Nanobody recognition of an unannotated protein from a freshwater metagenome

Target sequence: MIKNGIATYPVLGVSIDMKYEGDGALISKSDKAILPGGPAALAGLKGGDIITKFEGRTINSAEELIVAIRAKSVGDKAVLTYIRNGVTSTATVTLQAGK

Starting nanobody: QVQLVESGGGLVQAGGSLRLSCAASGRTLSGFIFGWFRQAPGKEREIVGAILSSGDSTYYADSVRGRVTISRDYAQNTVYLQMNSLKPEDTAVYYCAAYRVNYDDAFLWYDSDEYWGQGTQVTVSS

Predicted complex (target, then binder):
């Protein structure tokens, strides 16, 4: 649903655990945390991943990730860094329009 | 629901300052990120900056870094954008946006908790 008539905005296609108190942004561990066919799904991100950088910016919280994504445009490629099971990796996503 | 009303726009000479206000109604500012965006004629909307729900952290776009400050007044339920050293390139319609984040999980593919103001025009003459 598009609210307020503003044109589409960029999304990563994840659910972020807003209660996580550690550094970074934790993708919720739910089976529904990754939008099927979305940017995160296509890049192989999974529930439980902790995003720690986005386009070279350190991500210290869920809200910082939200702002970093909203600073991009639909169709932008973005490199992110994440931790999975203690291992640091990178992924490239192509941001999609929100619904 | 949240309603956002921007004010404080106008005509200003290059080098001048302006303070924009975003008055929120319907609920308190707690639990929301507030962002300022702008759109110049013929250009895509771009972020100017944002203030996180705690009010402790801010983000600023590189094009405005060092020239703008975002702040909150919780008593007046208002967010401000202080702009200094204005340049003709800052001419745009400025929008306030609010993103609700007081959930256990934030779903970053729906906009059911995203609210936008109507915009206020800033014109910087050379």
């Amino acid at each position: 649903m598009i609210k307020n008539g503003i044109a589409t905005y960029p999304v990563l296609g994840v659910s972020i655990d807003m209660k996580y108190e550690g550094d970074g942004a934790l993708i919720s561990k739910s089976d529904k945390a990754i939008l099927p066919g979305g940017p995160a799904a296509l890049a192989g991100l999974k529930g439980g991943d902790i995003i720690t950088k986005f386009e070279g910016r350190t991500i210290n919280s869920a809200e910082e990730l939200i702002v970093a994504i909203r600073a991009k445009s639909v169709g932008d490629k973005a490199v992110l860094t994440y931790i999975r099971n203690g291992v640091t990796s990178t992924a490239t996503v192509t941001l999609q329009a929100g619904k | 629901q949240v309603q956002l009303v921007e004010s404080g726009g106008g005509l200003v000479q290059a080098g001048g300052s302006l303070r924009l206000s975003c008055a929120a109604s319907g609920r308190t500012l707690s639990g929301f990120i507030f962002g300022w965006f702008r759109q110049a004629p013929g250009k895509e909307r771009e972020i100017v900056g944002a203030i996180l729900s705690s009010g402790d952290s801010t983000y600023y776009a590189d094009s405005v870094r060092g020239r703008v400050t975002i702040s909150r007044d919780y008593a007046q339920n208002t967010v401000y954008l202080q702009m200094n050293s204005l340049k003709p390139e800052d001419t745009a319609v400025y929008y306030c946006a609010a993103y609700r984040v007081n959930y256990d999980d934030a779903f970053l593919w729906y906009d059911s908790d995203e609210y936008w103001g109507q915009g206020t025009q800033v014109t910087v003459s050379s």

The site combines a target helix (E63 to A71), a target strand (S15 to D17) and neighbouring loops. The nanobody's CDR1, CDR2 and framework cover the helix, while the CDR3 backbone pairs with target V14, I16 and M18. Residues are numbered sequentially along each chain, and mutations are always in the binder. All structures and effects on binding described here come from prediction, not from experiment. Each mutant is built on and compared with the current lead, initially the starting nanobody.

(1) L52H/Y115A ranks far lower, and no reliable pose emerges. Binder L52 lies against target E63, whereas binder Y115 has no stable contact. Disturbed packing at position 52 is the likelier cause, but the pair does not separate the two effects.

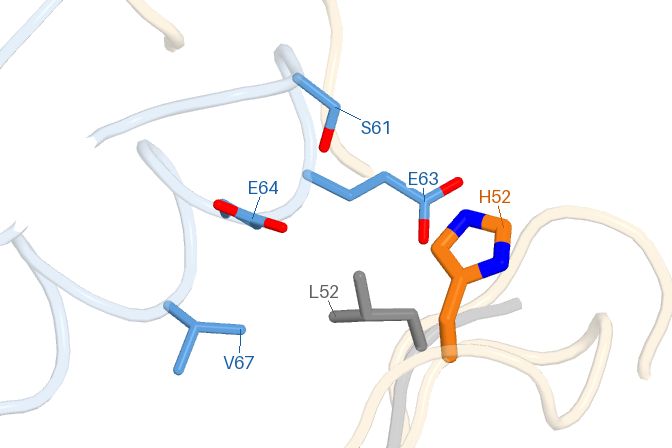
L52H near target S61, E63, E64 and V67, with the old side chain gray, the new one orange and target residues blue. The close-ups each come from a single predicted structure, whose polar contacts are dashed; the text goes by what most predictions agree on, which may be fewer bonds.

(2) I33V makes predicted binding much weaker. In CDR1, I33 rests on E63, I66 and V67 of the target helix, and with valine the complex cannot be placed with confidence. Losing just one carbon apparently spoils a close fit.

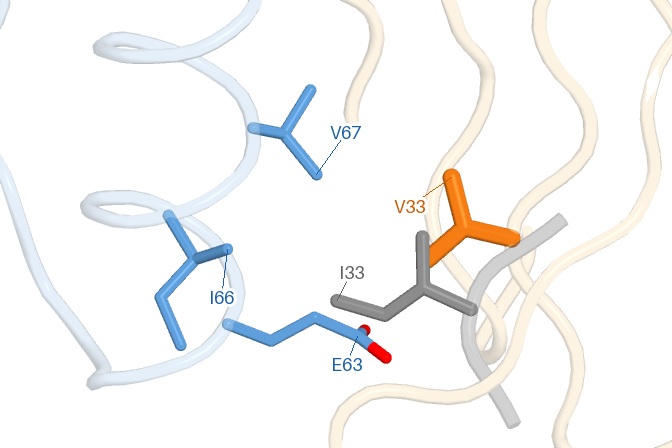
I33V with target E63, I66 and V67.

(3) L108V is inferior by the score. In CDR3, L108 forms a backbone hydrogen bond with target V14 and packs against target I16 and I66. Valine meets target M18 instead, in a shifted pose that also loses the backbone bond between binder D104 and that methionine. Leucine's reach probably helps hold the loop between strand and helix.

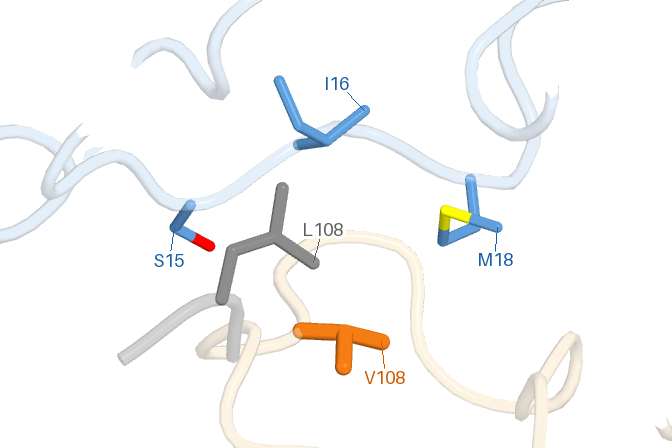
L108V with target S15, I16 and M18.

(4) D104K/D111S ranks lower. Binder D104 has a backbone bond to target M18 and a salt bridge to target K19, while lysine keeps no lasting contact, plausibly through charge repulsion. Binder D111 packs on and hydrogen-bonds to target Y9, which serine only grazes. Either change could be responsible.

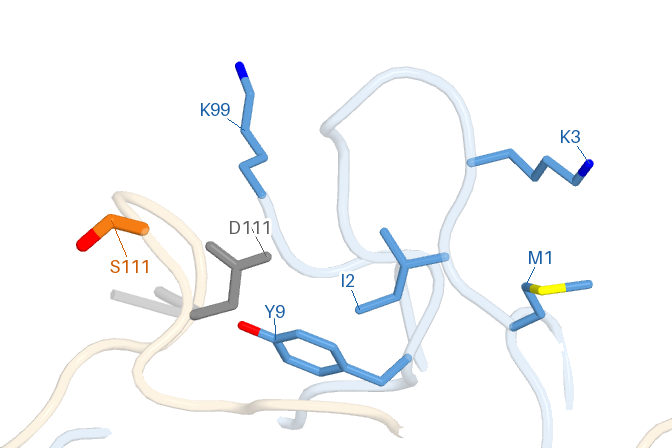
D111S with target M1, I2, K3, Y9 and K99.

(5) Y115I leaves the ranking essentially unchanged and is not retained. Neither side chain at this CDR3 position engages the target consistently, although binder Y99 loses its contact with target R70. This tolerance adds to the suspicion on L52H in the first mutant.

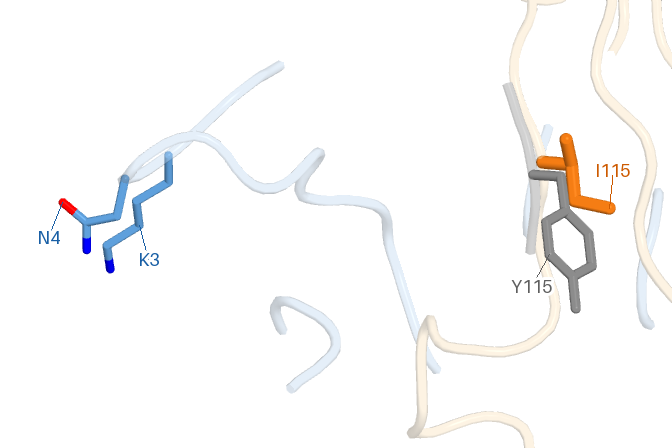
Y115I near target K3 and N4.

(6) W109Y gives weaker predicted binding. The CDR3 tryptophan spreads across target G13, V14, S15, A33 and L35 and makes a backbone bond to target K99. Tyrosine keeps only target G13 and S15, and binder D104 loses its hold on target M18 and K19. In this arrangement of the loop, the smaller ring seems to cover the patch less well.

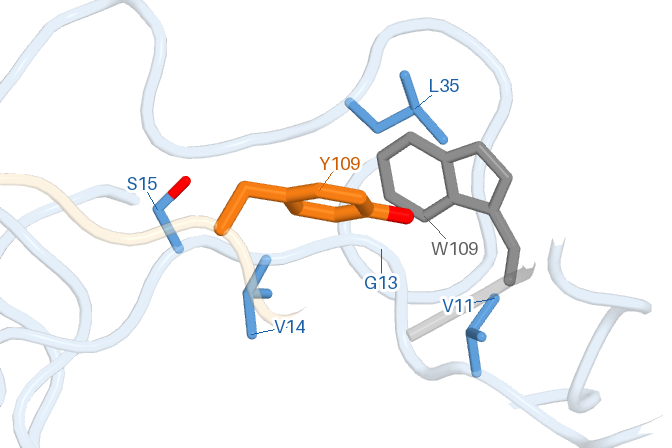
W109Y with target V11, G13, V14, S15 and L35.

(7) A106P is inferior by the score. Binder A106 pairs its backbone with target I16 and touches target M18, whereas proline ends up against target G13, V14 and L35 as the pose moves. Proline has no amide hydrogen and restricts the backbone, which probably makes it a poor partner for the strand.

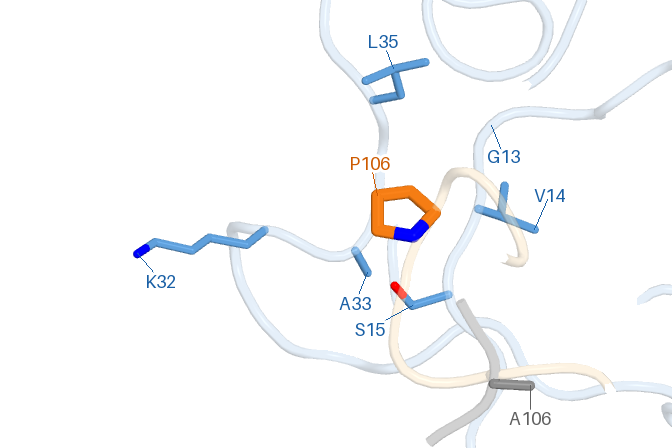
A106P with target G13, V14, S15, K32, A33 and L35.

(8) D105A ranks lower. This CDR3 aspartate sits near the like charge of target D17 but also hydrogen-bonds to target S28. Alanine merely brushes target S15, I16 and M18. The lost bond may be worth more than the relief from repulsion.

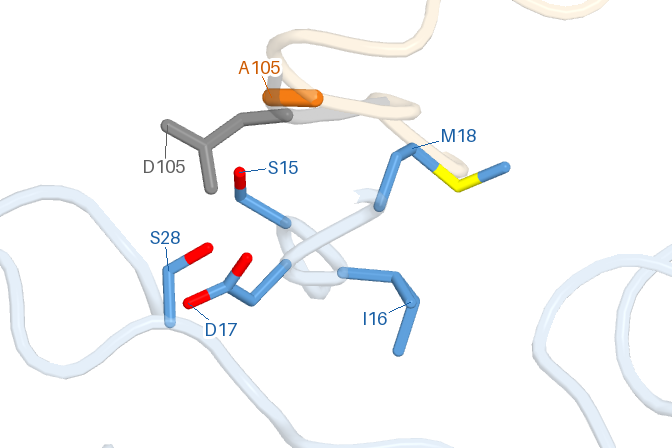
D105A with target S15, I16, D17, M18 and S28.

(9) Y99L weakens predicted binding. Near the start of CDR3, Y99 packs against target R70, while leucine hardly reaches target I66 or R70. Binder D104 and W109 also lose backbone bonds to the target, so the ring may support the loop as well as meet the arginine.

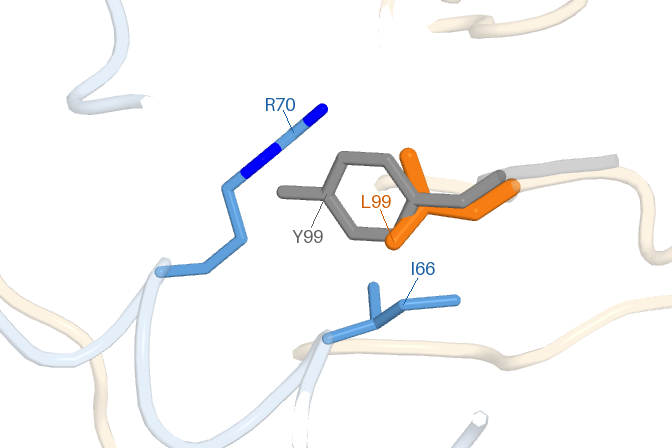
Y99L with target I66 and R70.

(10) I33P is far inferior by the score. The isoleucine's packing on target E63, I66 and V67 gives way to an uncertain pose. Like valine, proline presumably cannot fill the same space, and it may also distort CDR1.

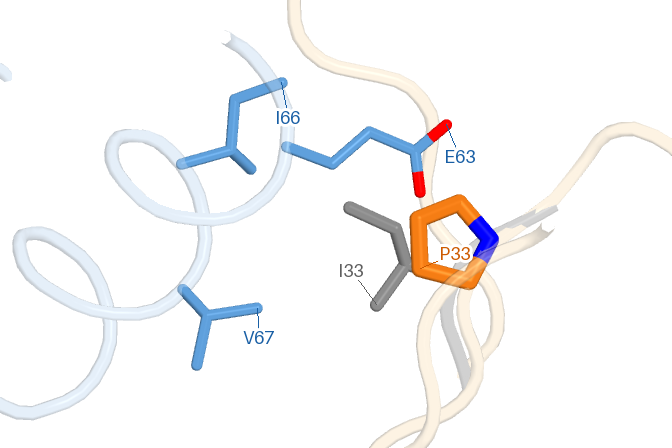
I33P with target E63, I66 and V67.

(11) S53E/D111Y ranks much lower and yields no trustworthy complex. In CDR2, S53 hydrogen-bonds to target E63 through both backbone and side chain, and binder D111 contacts target Y9. Glutamate at 53 would bring two acids together, a plausible penalty, but the tyrosine's share is unknown.

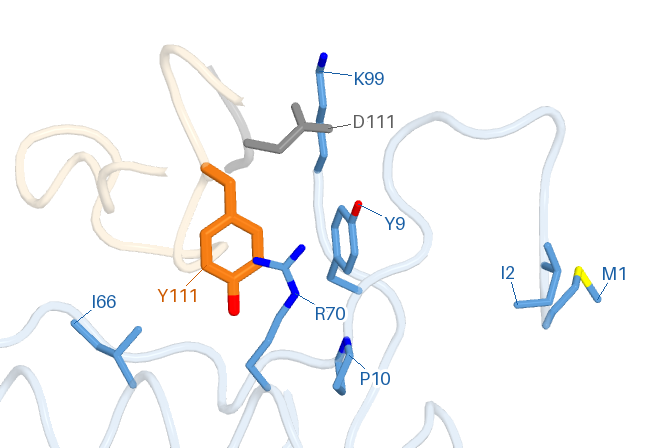
D111Y with target M1, I2, Y9, P10, I66, R70 and K99.

(12) V101M makes predicted binding much weaker. The CDR3 valine touches target M18 and E63, and methionine trades the latter for target I66. Meanwhile binder I33 loses target V67, and binder D104 loses its backbone bond to target M18 and its packing on target K19. The longer chain may displace its neighbours.

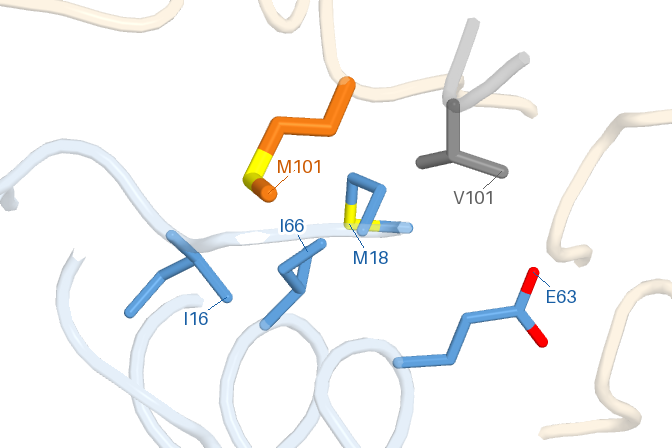
V101M with target I16, M18, E63 and I66.

(13) S53K ranks far lower. The serine's hydrogen bonds to target E63 are replaced by no well-defined pose, even though lysine offers the complementary charge. Together with the glutamate mutant, this suggests that small size and hydrogen-bond geometry matter more here than charge.

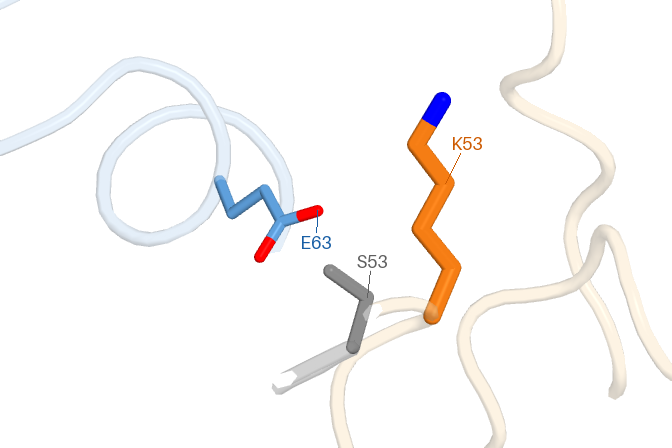
S53K with target E63.

(14) W109S/E114W is superior by the score and becomes the current lead. Serine gives up the broad contacts of binder W109 with the target's G13 to S15 stretch and L35. At binder position 114, packing on target Y9 and a salt bridge to target R70 give way to a tryptophan lying against that arginine. The pose shifts, with binder Y103 reaching target M18 and the backbone of binder Y60 bonding to target R57. Aromatic rings pair well with arginine, but this mutant alone cannot assign the credit.

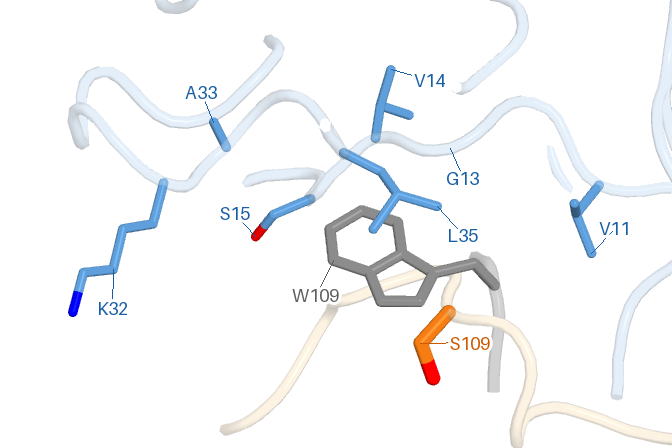
W109S with target V11, G13, V14, S15, K32, A33 and L35.

(15) I33N/F107V, built on the new lead, is far inferior by the score, and its placement is unresolved. Binder I33 packs on target E63, I66 and V67, and binder F107 on target V14 and S15. A polar residue on that largely hydrophobic helix patch fits the earlier losses at position 33, though the missing ring may contribute.

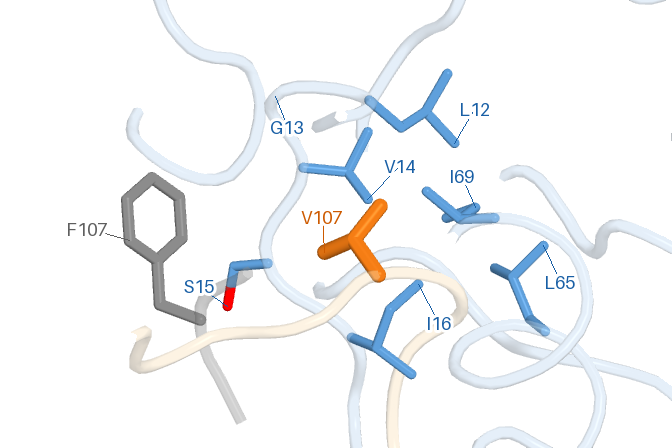
F107V with target L12, G13, V14, S15, I16, L65 and I69.

(16) A50V ranks lower. Both residues at this CDR2 position touch target V67, but with valine, binder I33 no longer packs on target I66. A new contact between binder L108 and target S15 does not compensate. The extra bulk probably crowds an already snug fit.

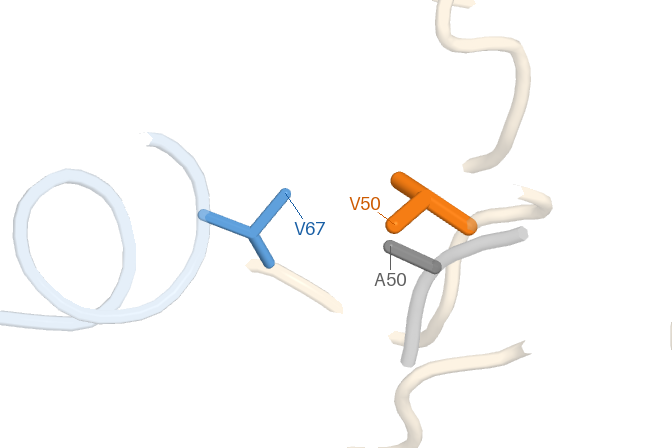
A50V with target V67.

(17) W114E, which restores the original glutamate while keeping S109, gives much weaker predicted binding. The salt bridge to target R70 returns in place of the ring's packing, but the pose moves, binder F37 loses that arginine and binder V101 loses target E63. This isolates W114 as important to the current lead, and suggests that covering the arginine is worth more here than pairing with its charge.

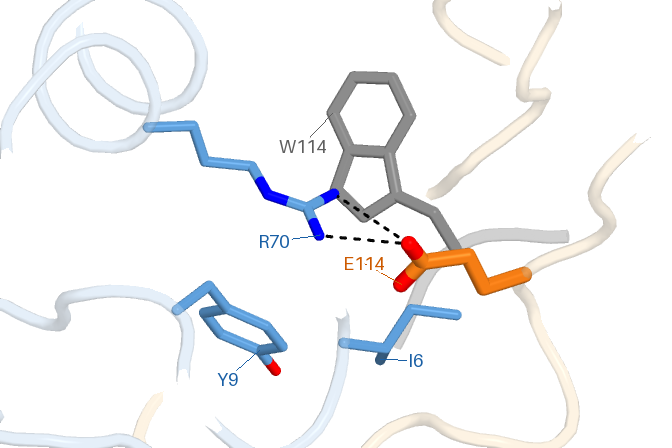
W114E with target I6, Y9 and R70.

(18) D111F is superior by the score and is carried forward. In the current lead, binder D111 makes only glancing contact with target Y9 and K99. Phenylalanine instead settles among target I16, L65, I66 and I69, and binder Y110 gains a hydrogen bond to the backbone of target K32. Burying a ring in this hydrophobic pocket between strand and helix probably explains the gain.

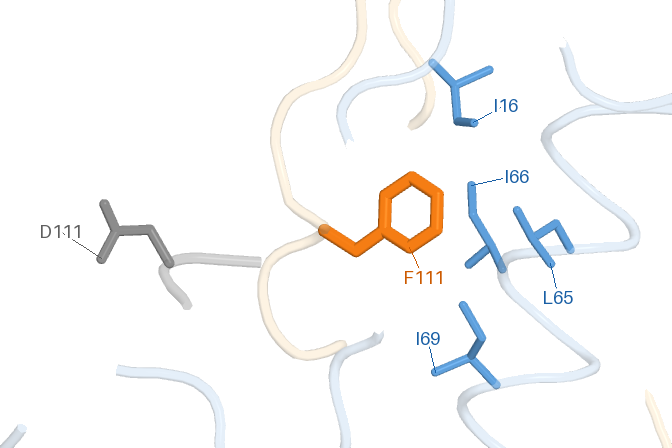
D111F with target I16, L65, I66 and I69.

The best design overall is W109S/D111F/E114W, which ranks far higher than the starting nanobody and has a confidently predicted interface.

Final nanobody: QVQLVESGGGLVQAGGSLRLSCAASGRTLSGFIFGWFRQAPGKEREIVGAILSSGDSTYYADSVRGRVTISRDYAQNTVYLQMNSLKPEDTAVYYCAAYRVNYDDAFLSYFSDWYWGQGTQVTVSS

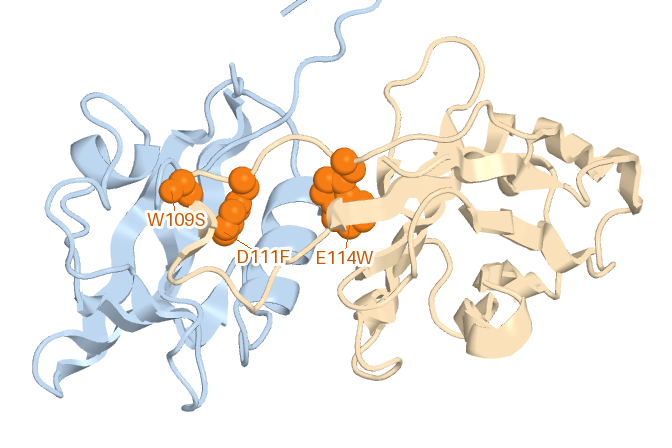
The final complex, with the target pale blue, the binder pale orange and side chains that differ from the start as orange spheres.

The CDR1 and CDR2 packing on the helix survives, but CDR3 has slid along the target by two residues. Binder A106, L108 and Y110 now supply the backbone bonds to target M18, I16 and V14, respectively. Binder Y110 covers much of the patch once held by W109, and binder D113 takes over the salt bridge to target R70.

For the target helix, the predictions favor a closely fitted surface: isoleucine at binder position 33, alanine at 50 against target V67, and serine at 53 bonding to target E63, probably with leucine retained at 52. They favor tryptophan at binder position 114 over target R70, and phenylalanine at 111 in the pocket of target I16, L65, I66 and I69. Along the strand they favor a CDR3 backbone free to pair with the target, and they prefer binder Y99, V101, D105, A106 and L108 to the replacements tried, although those comparisons predate the loop's shift. They disfavor shorter side chains at binder position 33, long charged ones at 53, added bulk at 50 or 101, and proline in the pairing segment.